Scientist: The target is an AhpC/TSA family protein from Bacteroidota: MSDTLPISIDTIVVKDLDGNTVDLMQEHKNQVQLLLIYNNDCLGCTGRAIPLAYEFQLQYPSIQVAAIHSDFKNREGNTENIKSIFTTGQIPFPIYIDQYHKVYDQFKAEGTPQWLLITKTGNLYRSVFGSQDNAKNRLFYALESLVVIEE

The starting minibinder is: MEKFEDIEIISMMSGATKDDKGNEVEAYIMEAEYEGKDYLVKIYEKDGKTKAFARDLDPDDDSKTLVEIELN

Backbone model:
């Protein structure tokens, strides 16, 4: 028996950069979501995964792309560090804060960068580790299978 | 035990993992490239010795099994 049953997601609770609590399952209800779990202290994450997320956003304009900064050091004021890479005025997609790495743990991330691809109906479709060609190809194939590009 | 010489570190973070007895330990977790292939590499200390494990990130390997390696 294959264990391929859909994994239904109840909530994804994060903070926005203003400190408001947001449930991403309500915020992006009925939309395909591509979520990038990353960390600024992760060597390579901002330099590879963030631009890759932007490329997917451009290629699939019907999906909702967001990044989730998971902090493993439990720091108040982490927002200033997160904003520092975007202070030149171009934040291409929403950035959220995963305090105490709860979302990272919720999805059993293997490390950062970790990608979550979520269906319009709120099911976890794929969870992918990495930012190199293997990860890019897995994400591309999954997005092609899940999303029909209109227009 | 396979020896990984001259790996290219693509990304690296510090996190928690479980050792072979199930105890939580601090680990470094990396995306790495070695001989044209991508790996997840996990490194932690056990009994005063550095332990390293790798998983091939090739889509054809669904086992997700970490295999002990020697890092240079």
């Amino acid at each position: 028996m294959s264990d391929t049953l859909p994994i239904s997601i109840d909530t994804i609770v994060v903070k926005d950069l203003d400190g408001n609590t947001v449930d991403l399952m309500q915020e992006h209800k009925n939309q395909v979501q591509l979520l990038l779990i990353y960390n600024n202290d992760c060597l390579g994450c901002t330099g590879r995964a963030i631009p890759l997320a932007y490329e997917f956003q451009l290629q699939y304009p019907s999906i909702q792309v967001a990044a989730i900064h998971s902090d493993f050091k439990n720091r108040e004021g982490n927002t200033e560090n997160i904003k520092s890479i975007f202070t030149t005025g171009q934040i291409p997609f929403p950035i959220y804060i995963d305090q105490y790495h709860k979302v990272y743990d919720q999805f059993k991330a293997e490390g950062t960068p970790q990608w979550l691809l979520i269906t319009k109906t709120g099911n976890l479709y794929r969870s992918v580790f990495g930012s190199q060609d293997n990860a890019k190809n897995r994400l591309f194939y999954a997005l092609e299978s899940l999303v029909v590009i209109e227009e | 035990m396979e020896k990984f010489e001259d790996i290219e570190i693509i990304s690296m973070m510090s996190g928690a993992t479980k050792d072979d007895k199930g105890n939580e330990v601090e680990a470094y977790i990396m995306e790495a490239e070695y001989e044209g292939k991508d790996y997840l590499v996990k490194i932690y200390e056990k009994d005063g010795k550095t332990k390293a494990f790798a998983r091939d990130l090739d889509p054809d390997d669904d086992s997700k099994t970490l295999v002990e390696i020697e890092l240079n």

Where do they meet?

Colleague: The binder's strands and a loop cover target loops around Cys42, Glu110 and Phe129 to Gln132, reaching helical Asn134 and Arg138. Nothing here is measured in a lab; structures and effects alike are computed. Each candidate mutates the best binder so far, the parent, and is compared with it.

Scientist: In the binder's strands, Arg55 forms a salt bridge with target Glu110, Ile9 grazes target Leu43, and Glu8 has no steady partner. Would p.Glu8Asp + p.Ile9Leu + p.Arg55Gly bind weaker than the parent, or stronger?

Colleague: Far weaker, the prediction says, with no reliable placement. Glycine removes the bridge and may loosen the strand, though the mutations aren't tested separately.

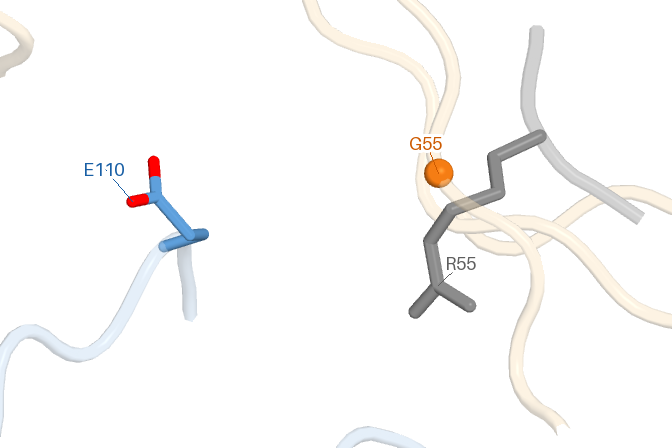
p.Arg55Gly beside target Glu110, with the old side chain gray, the new orange and the target blue. In every panel, a dashed line is a polar contact in that particular model; the text counts only contacts that most of the models share.

Scientist: Binder Ser11 brushes target Cys42, Met12 pairs backbones with target Leu43, and Leu40 rests against target Glu110 and Phe129. Does p.Ser11Leu + p.Met12Tyr + p.Leu40Trp leave binding intact?

Colleague: No, predicted binding is badly impaired, and no convincing complex emerges. Three larger side chains may crowd this face of the sheet.

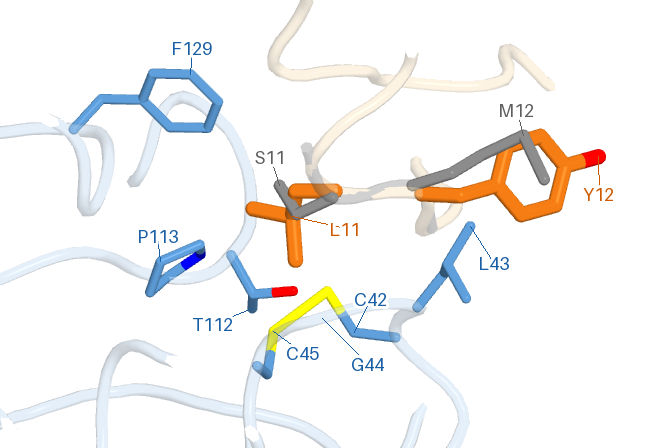
p.Ser11Leu + p.Met12Tyr laid onto the parent's pose, near target Cys42, Leu43 and Thr112.

Scientist: Binder Asp38, on strand three with Leu40, touches target Gln132; loop residue Leu57 meets target Phe129 and Asn134. Does p.Asp38Thr + p.Leu40Val + p.Leu57Phe improve or worsen binding?

Colleague: It greatly worsens predicted binding, leaving the pose uncertain. Both leucines lie against target Phe129, so their shape may matter.

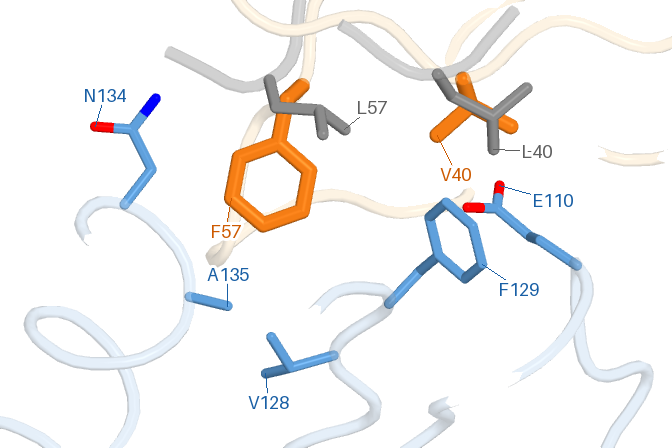
p.Leu57Phe + p.Leu40Val near target Glu110, Phe129 and Asn134.

Scientist: In that same binder loop, Pro59 leans on target Arg138, while strand residue Glu33 skims target Gln132. What is the expected effect of p.Glu33Leu + p.Leu57Tyr + p.Pro59Ala?

Colleague: It is expected to diminish binding sharply. No dependable pose appears; perhaps an aromatic ring again fits poorly where Leu57 sits.

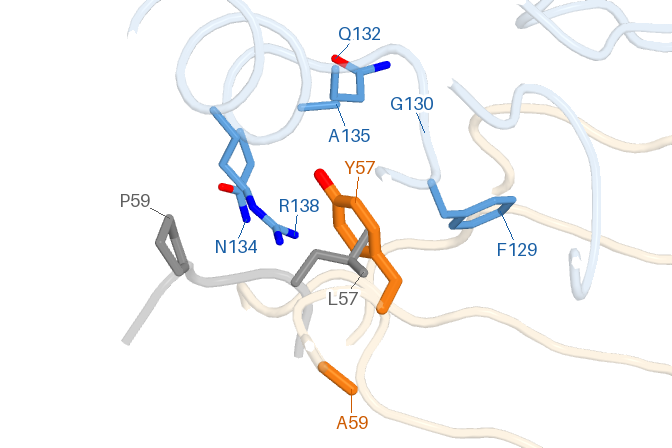
p.Leu57Tyr + p.Pro59Ala near target Phe129, Asn134 and Arg138.

Scientist: Would p.Ser11Asn + p.Pro59Ile, replacing the lightly engaged serine and the proline against target Arg138, bind weaker or stronger?

Colleague: Stronger, by prediction, so it becomes the parent. Binder Asn11 hydrogen-bonds to the backbone of target Gly44, while Ile59 only grazes target Arg138 and Met12 loses its backbone pairing. The amide's longer reach plausibly helps, though either mutation could contribute.

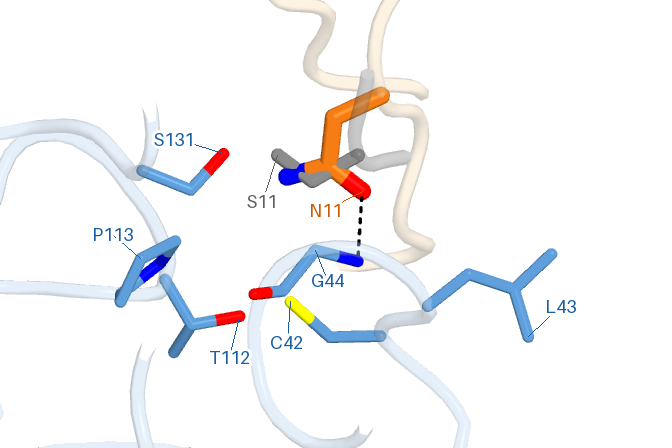
p.Ser11Asn near target Cys42, Leu43 and Gly44.

Scientist: On strand two, binder Glu24 hydrogen-bonds to target His101, and Ile29 covers target Gly111 and Phe129. Does p.Glu24Ala + p.Ile29Val + p.Ile59Val leave binding intact?

Colleague: No, it impairs modelled binding. Ala24 loses its partner and the shorter Val29 misses target Gly111. Those losses may outweigh new hydrogen bonds from Val59 to target Arg138 and Asn11 to target Thr112.

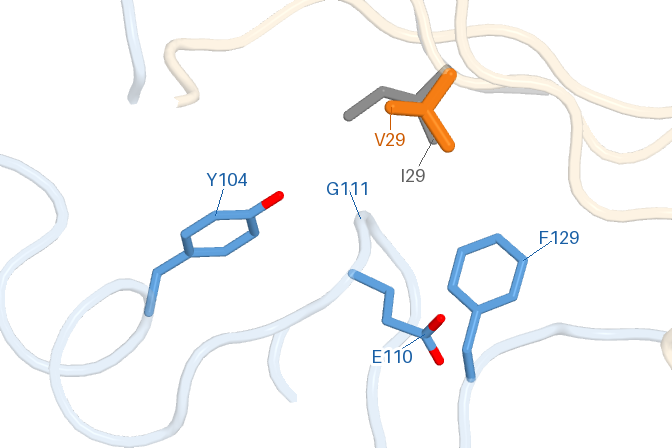
p.Ile29Val near target Gly111 and Phe129.

Scientist: Binder loop residues Leu57, Asp58 and Asp60 all contact target Arg138, and Asp58 also bonds to target Asn134. Does p.Leu57Phe + p.Asp58Lys + p.Asp60Met improve or worsen binding?

Colleague: It worsens it severely in the prediction, with no trustworthy arrangement. Removing two acids and adding lysine beside an arginine seems unfavorable, and the ring at 57 remains suspect.

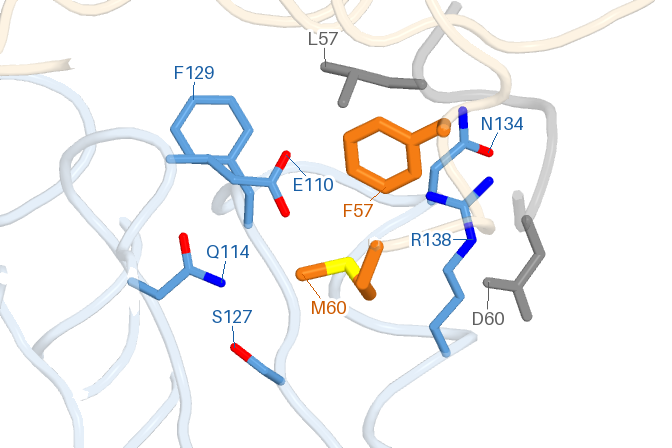
p.Leu57Phe + p.Asp60Met near target Phe129, Asn134 and Arg138.

Scientist: Binder Ser14 brushes target Phe72, loop residue Glu35 has no steady contact, and Asp38 now hydrogen-bonds to target Asn134. What should I expect from p.Ser14Glu + p.Glu35Lys + p.Asp38Thr?

Colleague: Enhanced binding is expected, and all three carry forward. Glu14 forms a salt bridge with target Lys73, Lys35 stays free, and binder positions 38 and 58 lose their hydrogen bonds to target Asn134. The new charge pair may more than compensate.

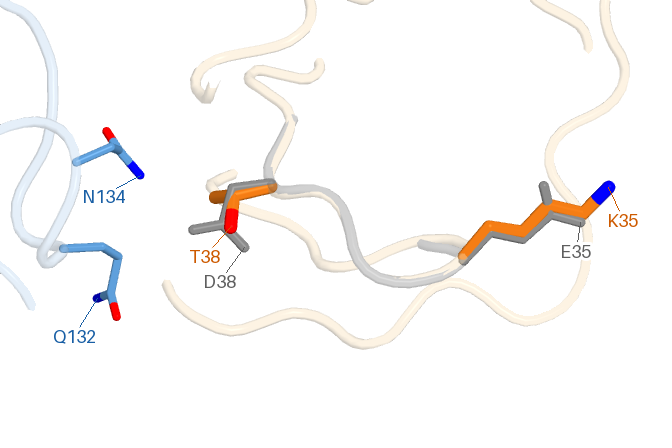
p.Asp38Thr + p.Glu35Lys with target Gln132 and Asn134.

Scientist: On strand two, binder Glu26 grazes target Lys73. Glu31 lies along target Phe129 to Ser131, hydrogen-bonding to that serine's backbone and side chain. Would p.Glu26Gln + p.Glu31Lys bind weaker or stronger?

Colleague: Weaker, as modelled. The pose changes, putting Lys31 against target Tyr54 and Leu58 and leaving Gln26 unengaged. Lysine's side chain cannot accept hydrogen bonds as glutamate's does, which may release the anchor.

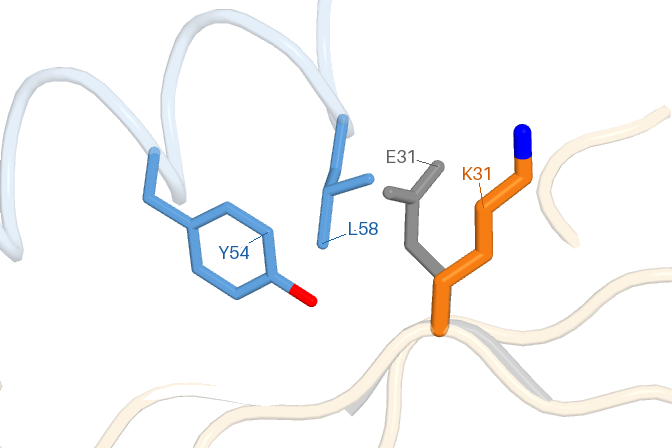
p.Glu31Lys with the parent laid onto the new pose, near target Tyr54 and Leu58.

Scientist: Binder Tyr34 and Asp62 lack steady partners, while loop residue Lys64 bonds to the backbone of target Ser127. Does p.Tyr34His + p.Asp62Ile + p.Lys64Arg leave binding intact?

Colleague: Yes, predicted binding is essentially untouched, so the parent stays. Arg64 keeps that bond and bridges to target Glu110, Ile62 skims target Ser2, and His34 stays free. The extra contacts bring no evident benefit.

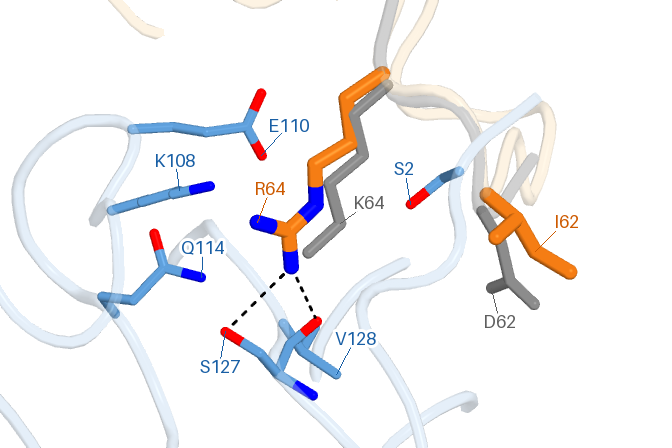
p.Lys64Arg + p.Asp62Ile near target Ser2, Glu110 and Ser127.

Scientist: Binder Glu24 now only brushes target His101, as Glu26 does target Lys73, while Glu31 holds target Ser131. Does p.Glu24Thr + p.Glu26Trp + p.Glu31Asn improve or worsen binding?

Colleague: It greatly worsens computed binding. Trp26 settles against target Phe72 and Lys73, but Thr24 is unengaged and Asn31 keeps only target Phe129. Binder Asn11 also loses its bond to target Gly44. Added packing apparently cannot replace those polar anchors.

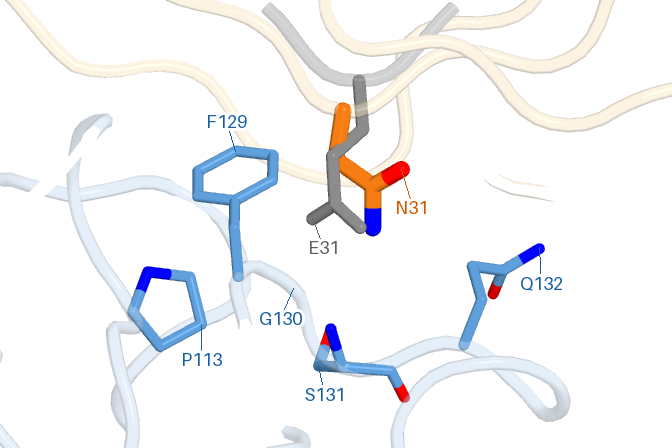
p.Glu31Asn near target Phe129, Gly130 and Ser131.

Scientist: Binder Lys42, on strand three, lightly touches target Glu110, the partner of Arg55; Glu24 still brushes target His101. What is the expected effect of p.Glu24Asp + p.Lys42Val + p.Arg55Gln?

Colleague: Much diminished binding is expected, without a settled pose. Stripping positive charge from around target Glu110 is a likely cause, consistent with the earlier glycine at 55.

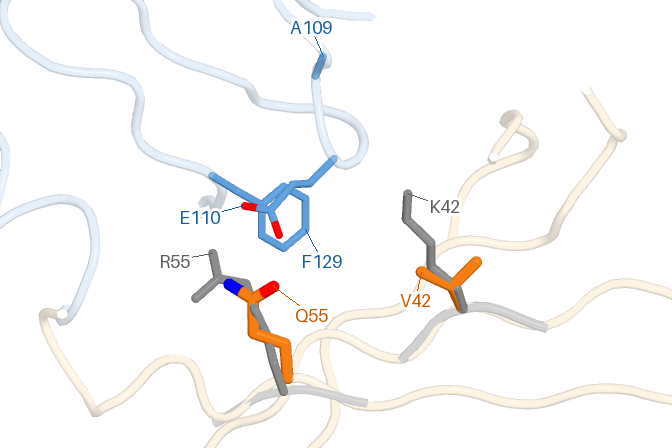
p.Arg55Gln + p.Lys42Val laid onto the parent's pose, near target Glu110 and Phe129.

Scientist: Binder Met13, on strand one, rests on target Thr112. With Glu24 barely engaged and Asp62 free, would p.Met13Ser + p.Glu24Arg + p.Asp62Ile bind weaker or stronger?

Colleague: Stronger, by prediction, making it the parent. Ser13 touches target Cys42 and hydrogen-bonds to target Thr112. Arg24 bonds to target His101 and bridges to target Asp105, while Ile62 grazes target Met1. The small hydroxyl and the charge reversal both look helpful, but neither is isolated.

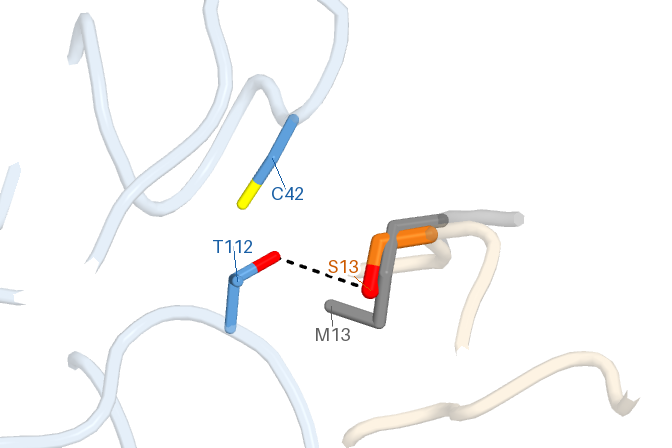
p.Met13Ser near target Cys42 and Thr112.

Scientist: Binder Asp60 now forms a salt bridge with target Arg138, and Glu31 still holds target Ser131. Does p.Glu31Val + p.Asp60Glu leave binding intact?

Colleague: No, modelled binding falls steeply. Val31 touches only target Phe129, Glu60 hardly meets target Arg138, and Ser13 loses its hydrogen bond. Valine's side chain offers no polar group, and the longer acid may be misaligned.

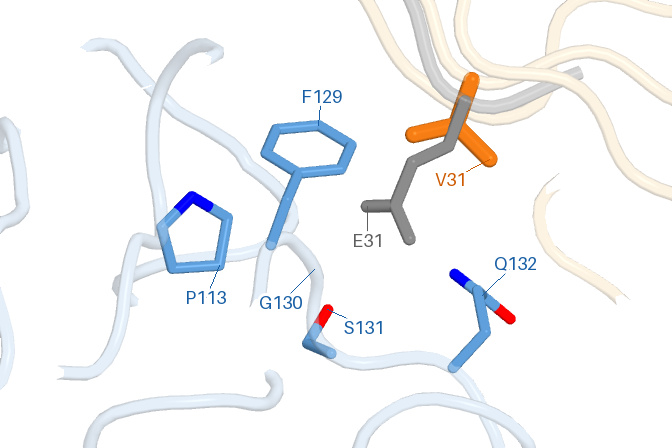
p.Glu31Val near target Phe129, Gly130 and Ser131.

Scientist: Binder Ile10 lies against target Gln132, Tyr34 is free, and Lys64 bonds to target Ser127. Does p.Ile10Leu + p.Tyr34His + p.Lys64Arg improve or worsen binding?

Colleague: Neither; the prediction looks neutral, and the parent stays. Leu10 keeps the contact, His34 makes none, and Arg64 again bridges to target Glu110. Perhaps binder Arg55 already satisfies that charge.

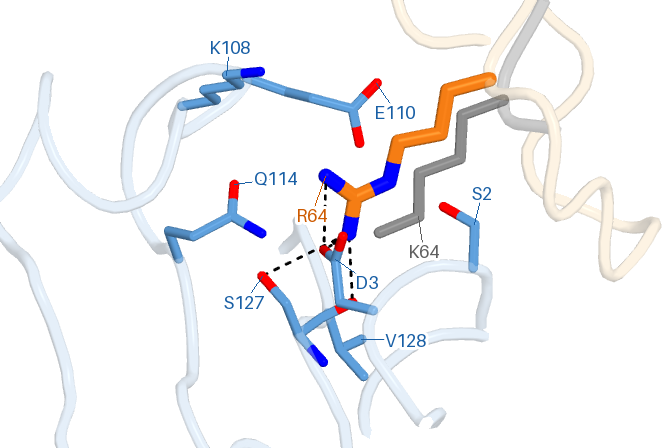
p.Lys64Arg near target Glu110 and Ser127.

Scientist: Binder Ala16, on strand one, skims target Phe72 and Tyr104. What should I expect from p.Ala16Pro + p.Glu31Asp, which also shortens the acid holding target Ser131?

Colleague: It is expected to diminish binding. Pro16 nestles against target Phe72, His101 and Tyr104. Asp31 keeps the bond to target Ser131's backbone but misses its side chain, and binder Arg24 and Lys64 lose hydrogen bonds. Reach seems to matter at 31, though proline may share responsibility.

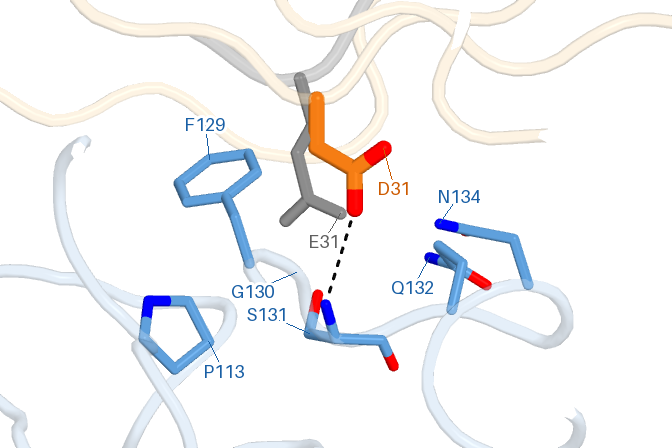
p.Glu31Asp near target Phe129, Ser131 and Gln132.

Scientist: Which candidate is best overall?

Colleague: The one carrying p.Ser11Asn + p.Met13Ser + p.Ser14Glu + p.Glu24Arg + p.Glu35Lys + p.Asp38Thr + p.Pro59Ile + p.Asp62Ile. It is predicted to bind far better than the start, with a confidently modelled interface.

Its sequence is: MEKFEDIEIINMSEGATKDDKGNRVEAYIMEAEYKGKTYLVKIYEKDGKTKAFARDLDIDDISKTLVEIELN

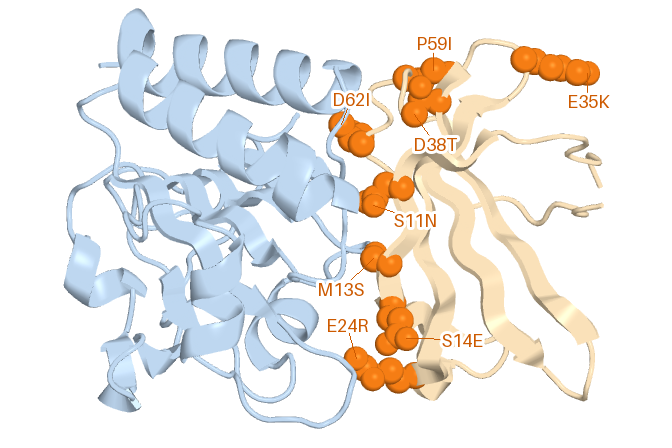
The final complex, target pale blue and binder pale orange, with mutated side chains as orange spheres.

Scientist: What does this target want from a binder?

Colleague: The predictions favor glutamate at binder position 31, long enough to accept hydrogen bonds from both parts of target Ser131, with aliphatic Ile29, Leu40 and Leu57 around target Phe129. They favor complementary charges: Arg55 for target Glu110, Arg24 for target Asp105, and Asp60 for target Arg138. On strand one, compact polar Asn11 and Ser13 suit target Gly44 and Thr112.

Because the mutations come in groups, individual preferences remain inferences. Still, the predictions argue against replacing binder Glu31 or Arg55, putting aromatics at 57, removing the loop acids at 58 and 60, or enlarging 11, 12 and 40 together.